# Antibody Fv variants against a cyclophilin-like fold protein

The target is a cyclophilin-like fold protein from Actinomycetes.

Target sequence: MVDVTLEEDNPTTRDLLTRLPTTLRLEEFAGREKIGYPSPGLIVEGSPGSDPEDGDLIYFTPWGNIGFYYDASGIDYSEKTIHLGSYDATPDQLAAFDDTDVTIEVVP

Starting Fv, numbered sequentially along each chain: VH: EVTLKESGPALVKPTQTLTLTCTFSGFSKLLTGYLDGWIRQPPGKALEWLANIGFDDEKYYNPSLKNRLTISKDTSKNQVVLTMTNMDPVDTATYYCARFVKSGKSVWGQGTMVTVSS VL: DIQMTQSPSSLSASVGDRVTITCLASEDILKELAWYQQKPGKAPKLLIYAANQLESGVPSRFSGSGSGTDYTLTISSLQPEDFATYYCQQNFDLLFTFGGGTKVEIK

Predicted structure:
């Protein structure tokens, strides 16, 4: 179980919240992040970009993916990288979810 | 399991506008998370990327051709369309459409040959 | 845009040879590089994605390596069906670019 905090109040985080609980298939990407594809894609209009850091939860609009960054080195600011929040997990904890379905839900 | 097919004219006269359509068919597990593009190859020459359209409908064009290219998609018809204006004999090439996923995997159409001549 | 410089433009080799093809990117592409094989009259066939990941059904004699700006495709023991043109392609930014190609010829 991994704790997620939605730190932003933007159109994208509001959309995500309306869908919870939701299930994503997570996969490894390029030694940098775990990615999943919400369906349908999240609302992006009016949401600012970001420069991702390790531990960030983001939505990358060109591919329509949520990302859990664990190695953001070499990734620069993009107006297409919407910051959603942060998560509290090690890469090893995230590795246990590779090629599996995970459920994101609000906890009391 | 996704199949792509290019369609459009095989012959175009100089100065005319070329319109190519890529039609997607078959079952896909992913309803999101893809990007579609067009690539061309003049006979005996290298592959040249033309345009991409992102999942977010953002459009990306080869900088050397951007004033001549328009890419769009019609999700209700499972189609991606490329328009290229002011065609010239040097634009004679095989035109491919392709679907990409973020990992770098791709699926390509068979290509369609477009000849530009009087 | 990101420029891809592929070398050599052509090479001649014998069956059983080890073949190495290189791609230089004009900036760091963080391993977001694919290798394609193309035979005359056919669409390009994906061999390698993410610099070093072998596509399903591709023989293990193909391998990819590299990071940053420098990438390499290796064929460990060339086979008759490997005579083709090979292209690298970056997918780091959404303005994809291909290398100029490497034609691998017999002898």

All structures and binding outcomes here are predictions from a model, and none comes from an experiment.

## 1. VH F100V + VL L94I

VH Phe100, in CDR-H3, only grazes target Trp63, while VL Leu94, in CDR-L3, rests against target Pro62 and Trp63. With valine and isoleucine in their respective places, predicted affinity is lower, and the starting Fv remains the working design. VL Ile94 keeps the proline contact but loses the tryptophan, which VH Val100 still grazes. That loss may be responsible, although the substitutions are not tested separately.

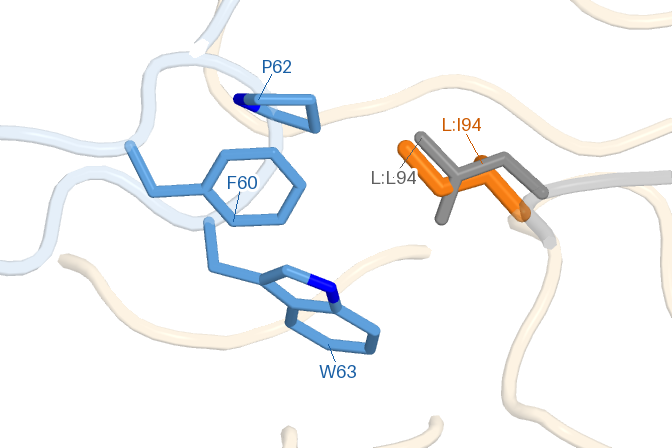
VL L94I near target Phe60, Pro62 and Trp63, with the old side chain gray, the new one orange and target residues blue. Each close-up shows one of several predicted models, with close polar atoms joined by dashes; only those that persist from model to model count as bonds in the text.

## 2. VH G33P + V101L

Proline replaces VH Gly33 of CDR-H1, which shares a backbone hydrogen bond with target Trp63, and leucine replaces VH Val101 of CDR-H3, which brushes the same residue. Predicted affinity is about the same, and neither is kept. VH Pro33 loses the bond but lies against target Tyr37 and Trp63, and VH Thr32 also reaches that tyrosine. The added packing may offset the lost bond.

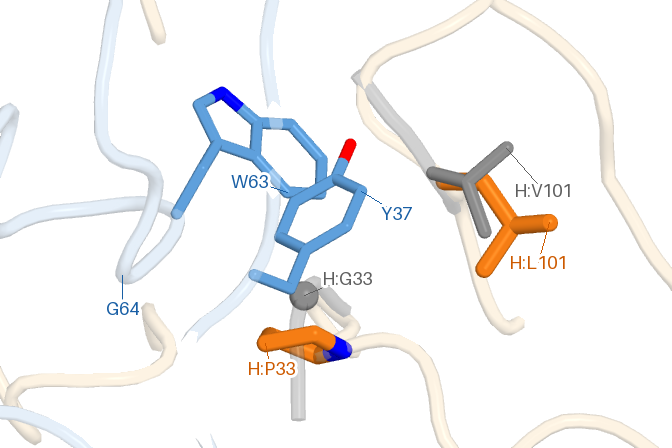
VH G33P + V101L with target Tyr37, Trp63 and Gly64.

## 3. VL L30V + L94Y

VL Leu30, in CDR-L1, contacts target Gly74 and Ile75 and hydrogen bonds through its backbone to target Arg32. It becomes valine, while VL Leu94, beside target Pro62 and Trp63, becomes tyrosine. By the model, this design is far less likely to bind, and it is dropped. The Fv cannot be placed reliably, so there are no contacts to explain the result.

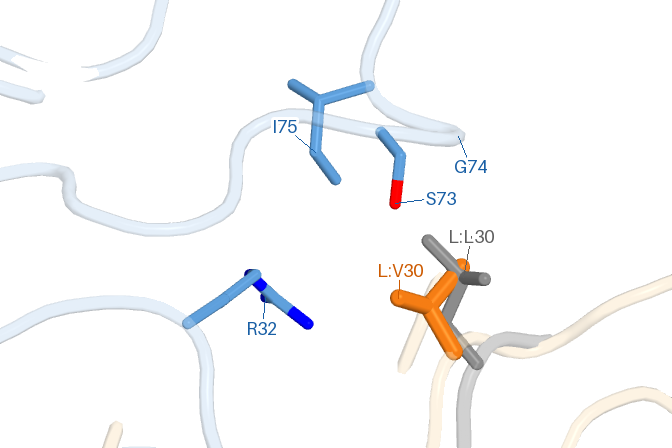
VL L30V with target Arg32, Ser73, Gly74 and Ile75.

## 4. VH T32P

Proline replaces VH Thr32, a CDR-H1 residue lying against Ser39 in a target loop. The design is predicted to bind about equally well, so threonine stays. The proline touches target Tyr37 instead, apparently an even exchange.

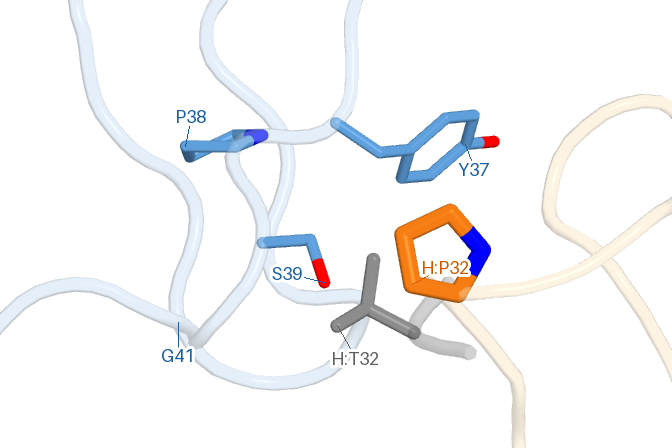
VH T32P beside target Tyr37, Pro38, Ser39 and Gly41.

## 5. VH K102L

VH Lys102, in CDR-H3, lies among target Phe29, Ile35, Trp63 and Asn65. Substituting leucine lowers predicted affinity, and lysine is retained. Leucine keeps the hydrophobic neighbours but loses target Asn65, suggesting that a long chain with a polar tip better suits this partly polar site.

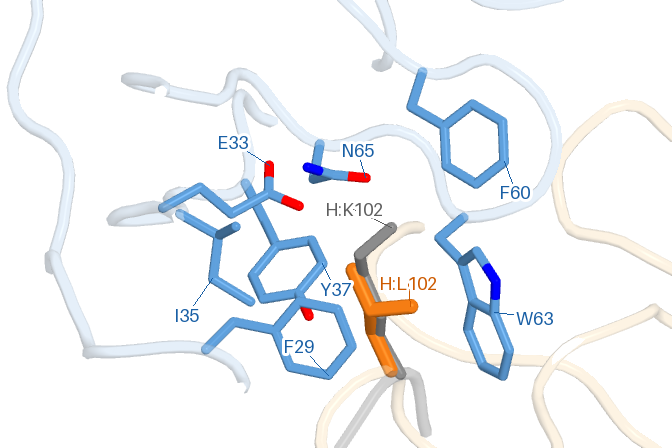
VH K102L among target Phe29, Ile35, Trp63 and Asn65.

## 6. VH L35D

Aspartate replaces VH Leu35, a CDR-H1 residue set against target Trp63. The design is predicted to bind worse and is set aside. The aspartate hardly reaches the tryptophan, and the Fv shifts: VH Phe55 leaves target Trp63 and Gly64, and VL Asp28 approaches the like-charged target Asp76. A short, charged group is probably a poor cover for the indole ring, despite new contacts elsewhere.

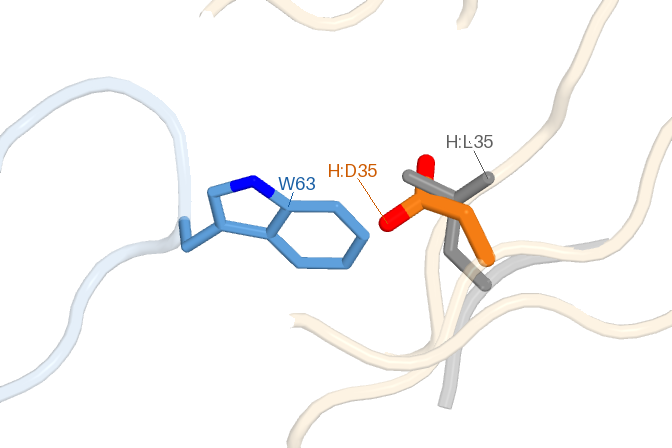
VH L35D at target Trp63, with the old binder laid onto the new pose.

## 7. VL L30D

VL Leu30, which meets target Gly74 and Ile75 and bonds through its backbone to target Arg32, becomes aspartate. Predicted affinity is far lower, and leucine stays. The aspartate forms a salt bridge with the arginine, but the loop packing disappears, VL Glu32 loses its own bridge to that arginine, and VH Lys102 leaves target Asn65. The new charge pair seems merely to displace an existing one, at the cost of hydrophobic contact.

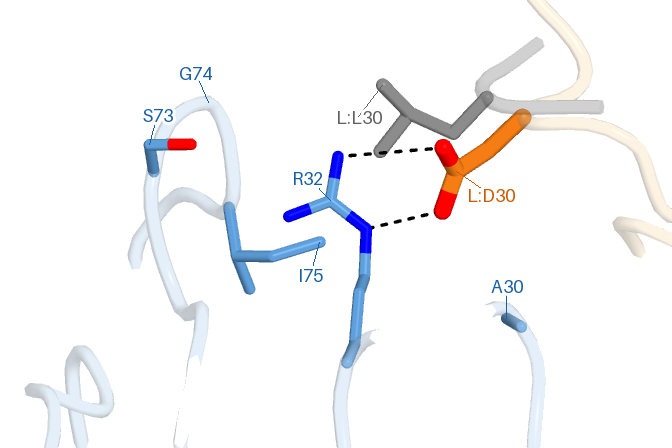
VL L30D with target Arg32, Gly74 and Ile75.

## 8. VH F55T + K102W

VH Phe55, in CDR-H2, covers target Gly41, Trp63 and Gly64 and shares a backbone hydrogen bond with target Pro62. It becomes threonine, while tryptophan replaces VH Lys102 among target Phe29, Ile35, Trp63 and Asn65. The pair is predicted to bind far worse and is discarded. No dependable arrangement of the complex emerges. Lost aromatic packing and crowding by tryptophan are both plausible causes.

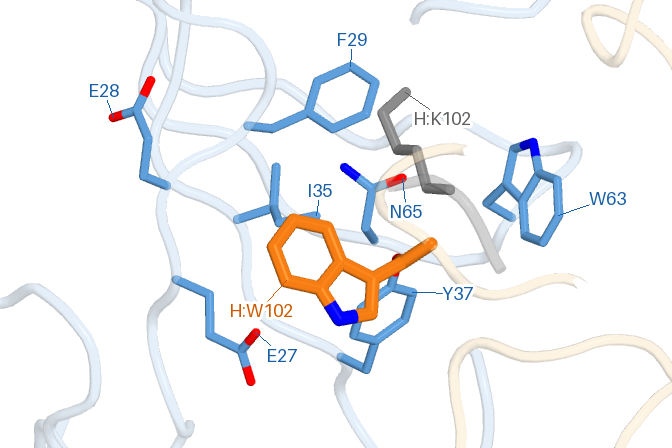
VH K102W near target Phe29, Ile35, Trp63 and Asn65.

## 9. VH Y34P + VL E32L

Proline replaces VH Tyr34 of CDR-H1, in marginal contact with target Trp63. Leucine replaces VL Glu32 of CDR-L1, which touches target Phe29 and forms a salt bridge with target Arg32. The model makes this design less likely to bind, and neither substitution is kept. VL Leu32 retains the phenylalanine contact without the bridge, VL Leu30 loses target Arg32 and Gly74, and VH Lys102 loses target Asn65. Either substitution could contribute to this loosening.

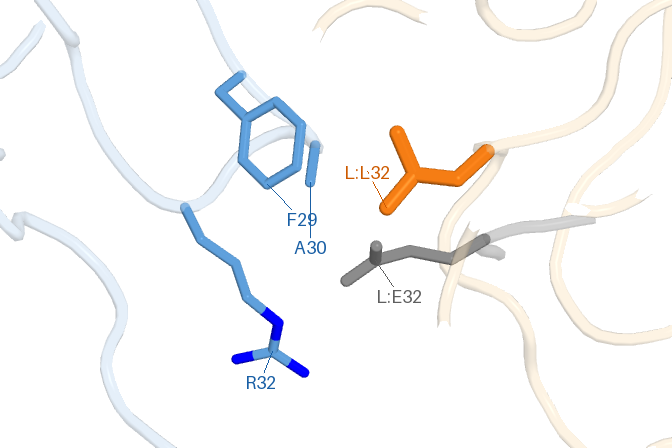
VL E32L with target Phe29, Ala30 and Arg32.

## 10. VH K105V

VH Lys105, in CDR-H3, has no persistent contact with the target. With valine there, predicted affinity is higher, and this becomes the working design. Valine also stays clear of the target, but VL Ala50 now touches target Ala30, whose backbone gains a hydrogen bond with VL Gln53. VH Lys102 leaves target Asn65 and nears the like-charged target Arg32. The benefit appears indirect, perhaps arising from the shape of CDR-H3.

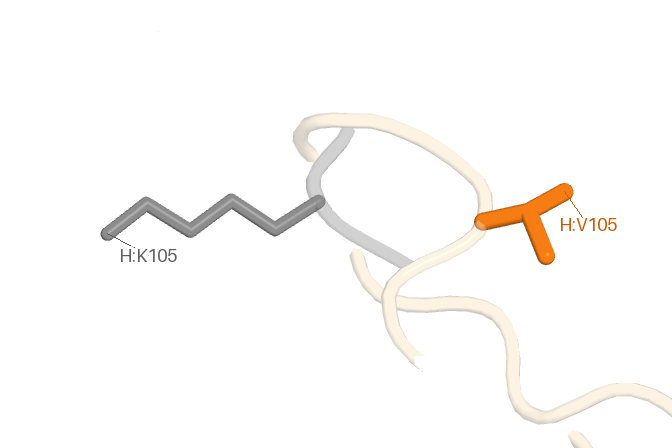
VH K105V, with the old binder laid onto the new pose and no target residue close enough to draw.

## 11. VH K102V

Valine replaces VH Lys102, which now contacts target Phe29, Ile35 and Trp63 and sits near target Arg32. Predicted affinity is essentially unchanged, so lysine remains. Valine loses the isoleucine contact, and VL Gln53 loses its bond to target Ala30. Relief of charge repulsion may compensate, and unlike in design 5, there is no contact with target Asn65 to forfeit.

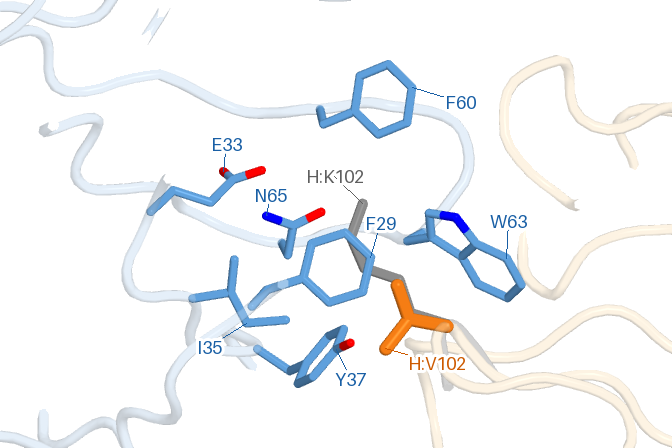
VH K102V among target Phe29, Ile35 and Trp63.

## 12. VH K102Y

The same VH lysine, amid target Phe29, Ile35 and Trp63, becomes tyrosine. This design is predicted to bind worse and is not kept. Tyrosine touches the first two but misses the tryptophan, which both leucine and valine reach. Its rigid ring may fit the space poorly.

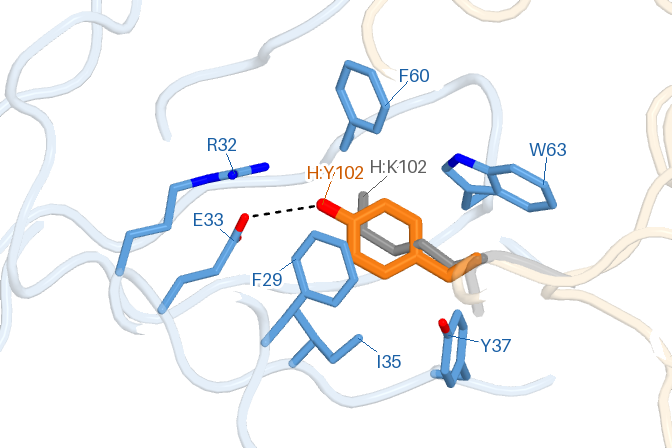
VH K102Y with target Phe29, Arg32, Ile35 and Trp63.

## 13. VH T32F

In the working design, VH Thr32 hydrogen bonds to the backbone of target Pro38 and touches target Pro40. Phenylalanine here gives a lower predicted affinity and is rejected. Its ring spreads along the target loop from Pro38 to Gly41, but the hydrogen bond is gone and VH Phe55 leaves target Gly64. The bulk may disturb neighbouring packing by more than the added contacts repay.

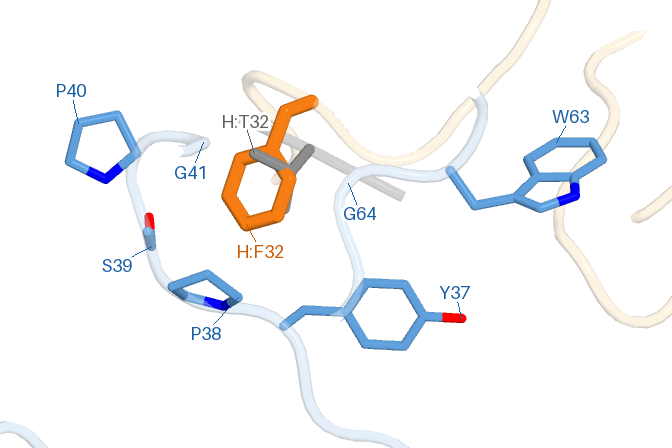
VH T32F beside target Pro38, Ser39, Pro40 and Gly41.

## 14. VH T32P

Proline again replaces VH Thr32, this time with VH Val105 present and the threonine engaging target Pro38 and Pro40. The result is more likely to bind, by the model, and becomes the working design. VH Pro32 sits against target Ser39 and Gly64, while the VL contacts with target Ala30 lapse. The contacts do not clearly explain the gain. A compact ring that stiffens CDR-H1 may help, though only in some settings, given the neutral result of design 4.

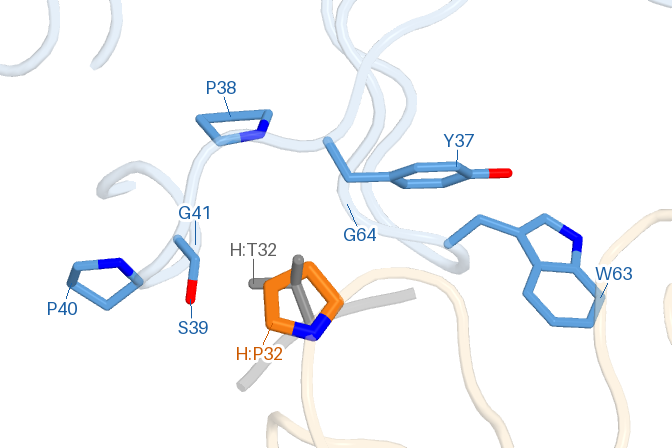
VH T32P with target Pro38, Ser39, Pro40 and Gly64.

## 15. VH Y34E

Glutamate replaces VH Tyr34, which only skims target Trp63. Predicted affinity stays about level, and the working design is unchanged. The glutamate finds no lasting partner, but the Fv shifts: VH Asp56 bonds to target Ser39 and VL Lys31 reaches target Gly74, while VH Gly33 and Phe55 give up their bond and packing with target Trp63. Gains and losses appear to cancel.

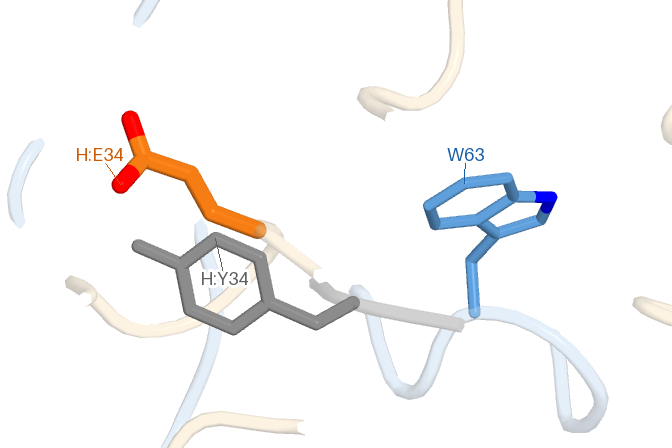
VH Y34E near target Trp63.

## 16. VH G33P

VH Gly33, bonded backbone to backbone with target Trp63, becomes proline, now directly after VH Pro32. The design is predicted to bind far worse, so glycine stays. The new proline touches target Trp63 and Gly64 without the bond, while VH Phe55 loses both residues and VH Pro32 loses the latter. Proline has no amide hydrogen, but design 2 tolerates losing this bond. Consecutive prolines may therefore be the problem, restricting the loop too severely.

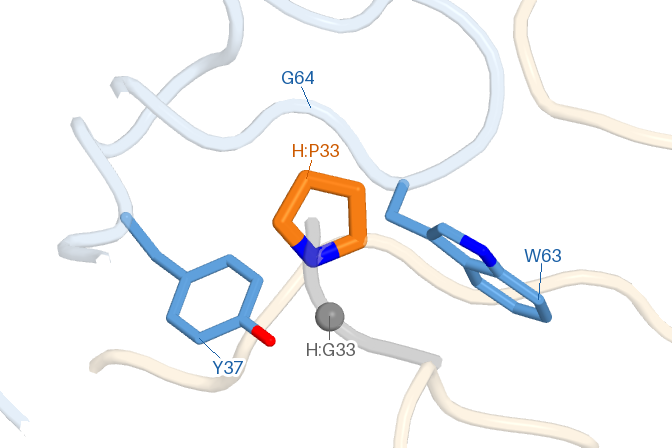
VH G33P with target Tyr37, Trp63 and Gly64.

## 17. VH E58D

VH Glu58, a CDR-H2 residue without stable target contact, is shortened to aspartate. By the model, the design is about as likely to bind, and glutamate is retained. Aspartate likewise finds no partner, so this conservative substitution probably has little to alter.

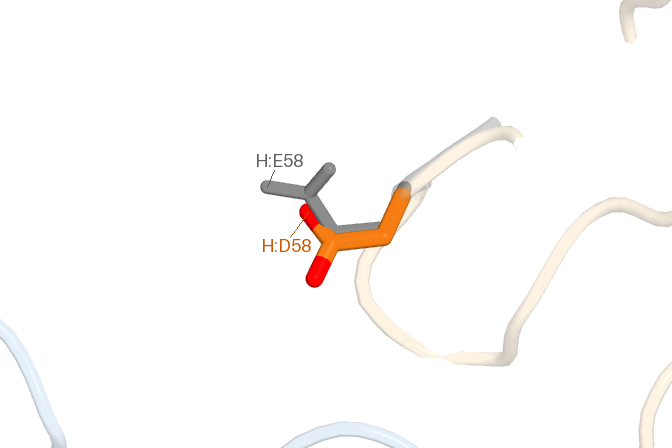
VH E58D, with no target residue near enough to be drawn.

## 18. VH Y34E + VL E32L

Glutamate replaces VH Tyr34 at the edge of target Trp63, and leucine replaces VL Glu32, which lies against target Phe29 and forms a salt bridge with target Arg32. Predicted affinity is higher, and both substitutions are carried forward.

The Fv shifts, with VL Leu32 against target Phe29 and Phe60 and VH Glu34 lacking a regular contact. VH Lys102 gains a salt bridge with target Glu33, and VH Phe55 and Asp56 engage target Ser39, while VH Gly33 and Phe55 lose their hold on target Trp63. Since VH Y34E alone is neutral, the leucine makes the difference in this setting. Yet it is also part of the lower predicted affinity design 9, so it may help only when the pose lets it reach both aromatic rings.

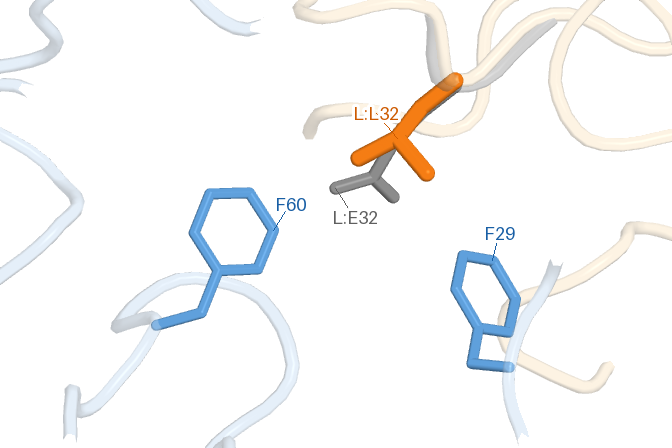
VL E32L with target Phe29 and Phe60, with the old binder laid onto the new pose.

## The best design and what the target favors

Design 18 is the best overall, carrying VH T32P + Y34E + K105V and VL E32L. It is predicted to bind far better than the starting Fv, and its interface is modelled with confidence.

Final sequence: VH: EVTLKESGPALVKPTQTLTLTCTFSGFSKLLPGELDGWIRQPPGKALEWLANIGFDDEKYYNPSLKNRLTISKDTSKNQVVLTMTNMDPVDTATYYCARFVKSGVSVWGQGTMVTVSS VL: DIQMTQSPSSLSASVGDRVTITCLASEDILKLLAWYQQKPGKAPKLLIYAANQLESGVPSRFSGSGSGTDYTLTISSLQPEDFATYYCQQNFDLLFTFGGGTKVEIK

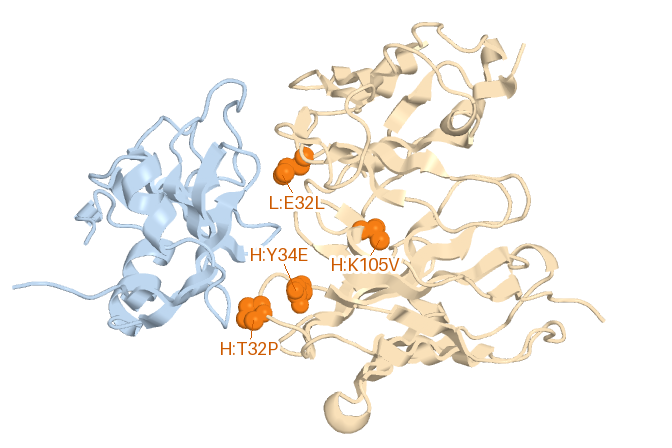
The whole final complex, with the target pale blue, the binder pale orange and side chains that differ from the start as orange spheres.

The predictions favor hydrophobic cover for the target's aromatic residues. Target Trp63 is met by VH Leu35, VL Leu94 and VL Phe96, and target Phe60 by VL Leu30, Leu32 and Phe92, with VL Leu32 also covering target Phe29. Lysine suits VH position 102, where its chain contacts all three rings and its tip pairs with target Glu33 and Asn65, although valine is tolerated in one setting. At target Ser39, the favored arrangement has a compact VH Pro32 followed by glycine, an aromatic VH Phe55 and a hydrogen-bonding VH Asp56. Away from direct contact, valine is preferred to lysine at VH position 105.

The predictions disfavor aspartate in place of VH Leu35 or VL Leu30, bulky aromatic residues at VH positions 32 and 102, and consecutive prolines in CDR-H1. Leucine at VH position 102 also fares poorly, as do replacements of VL Leu94, though the latter are tested only alongside other substitutions. Several of these preferences depend on the surrounding sequence and pose, so they are best reassessed when either changes.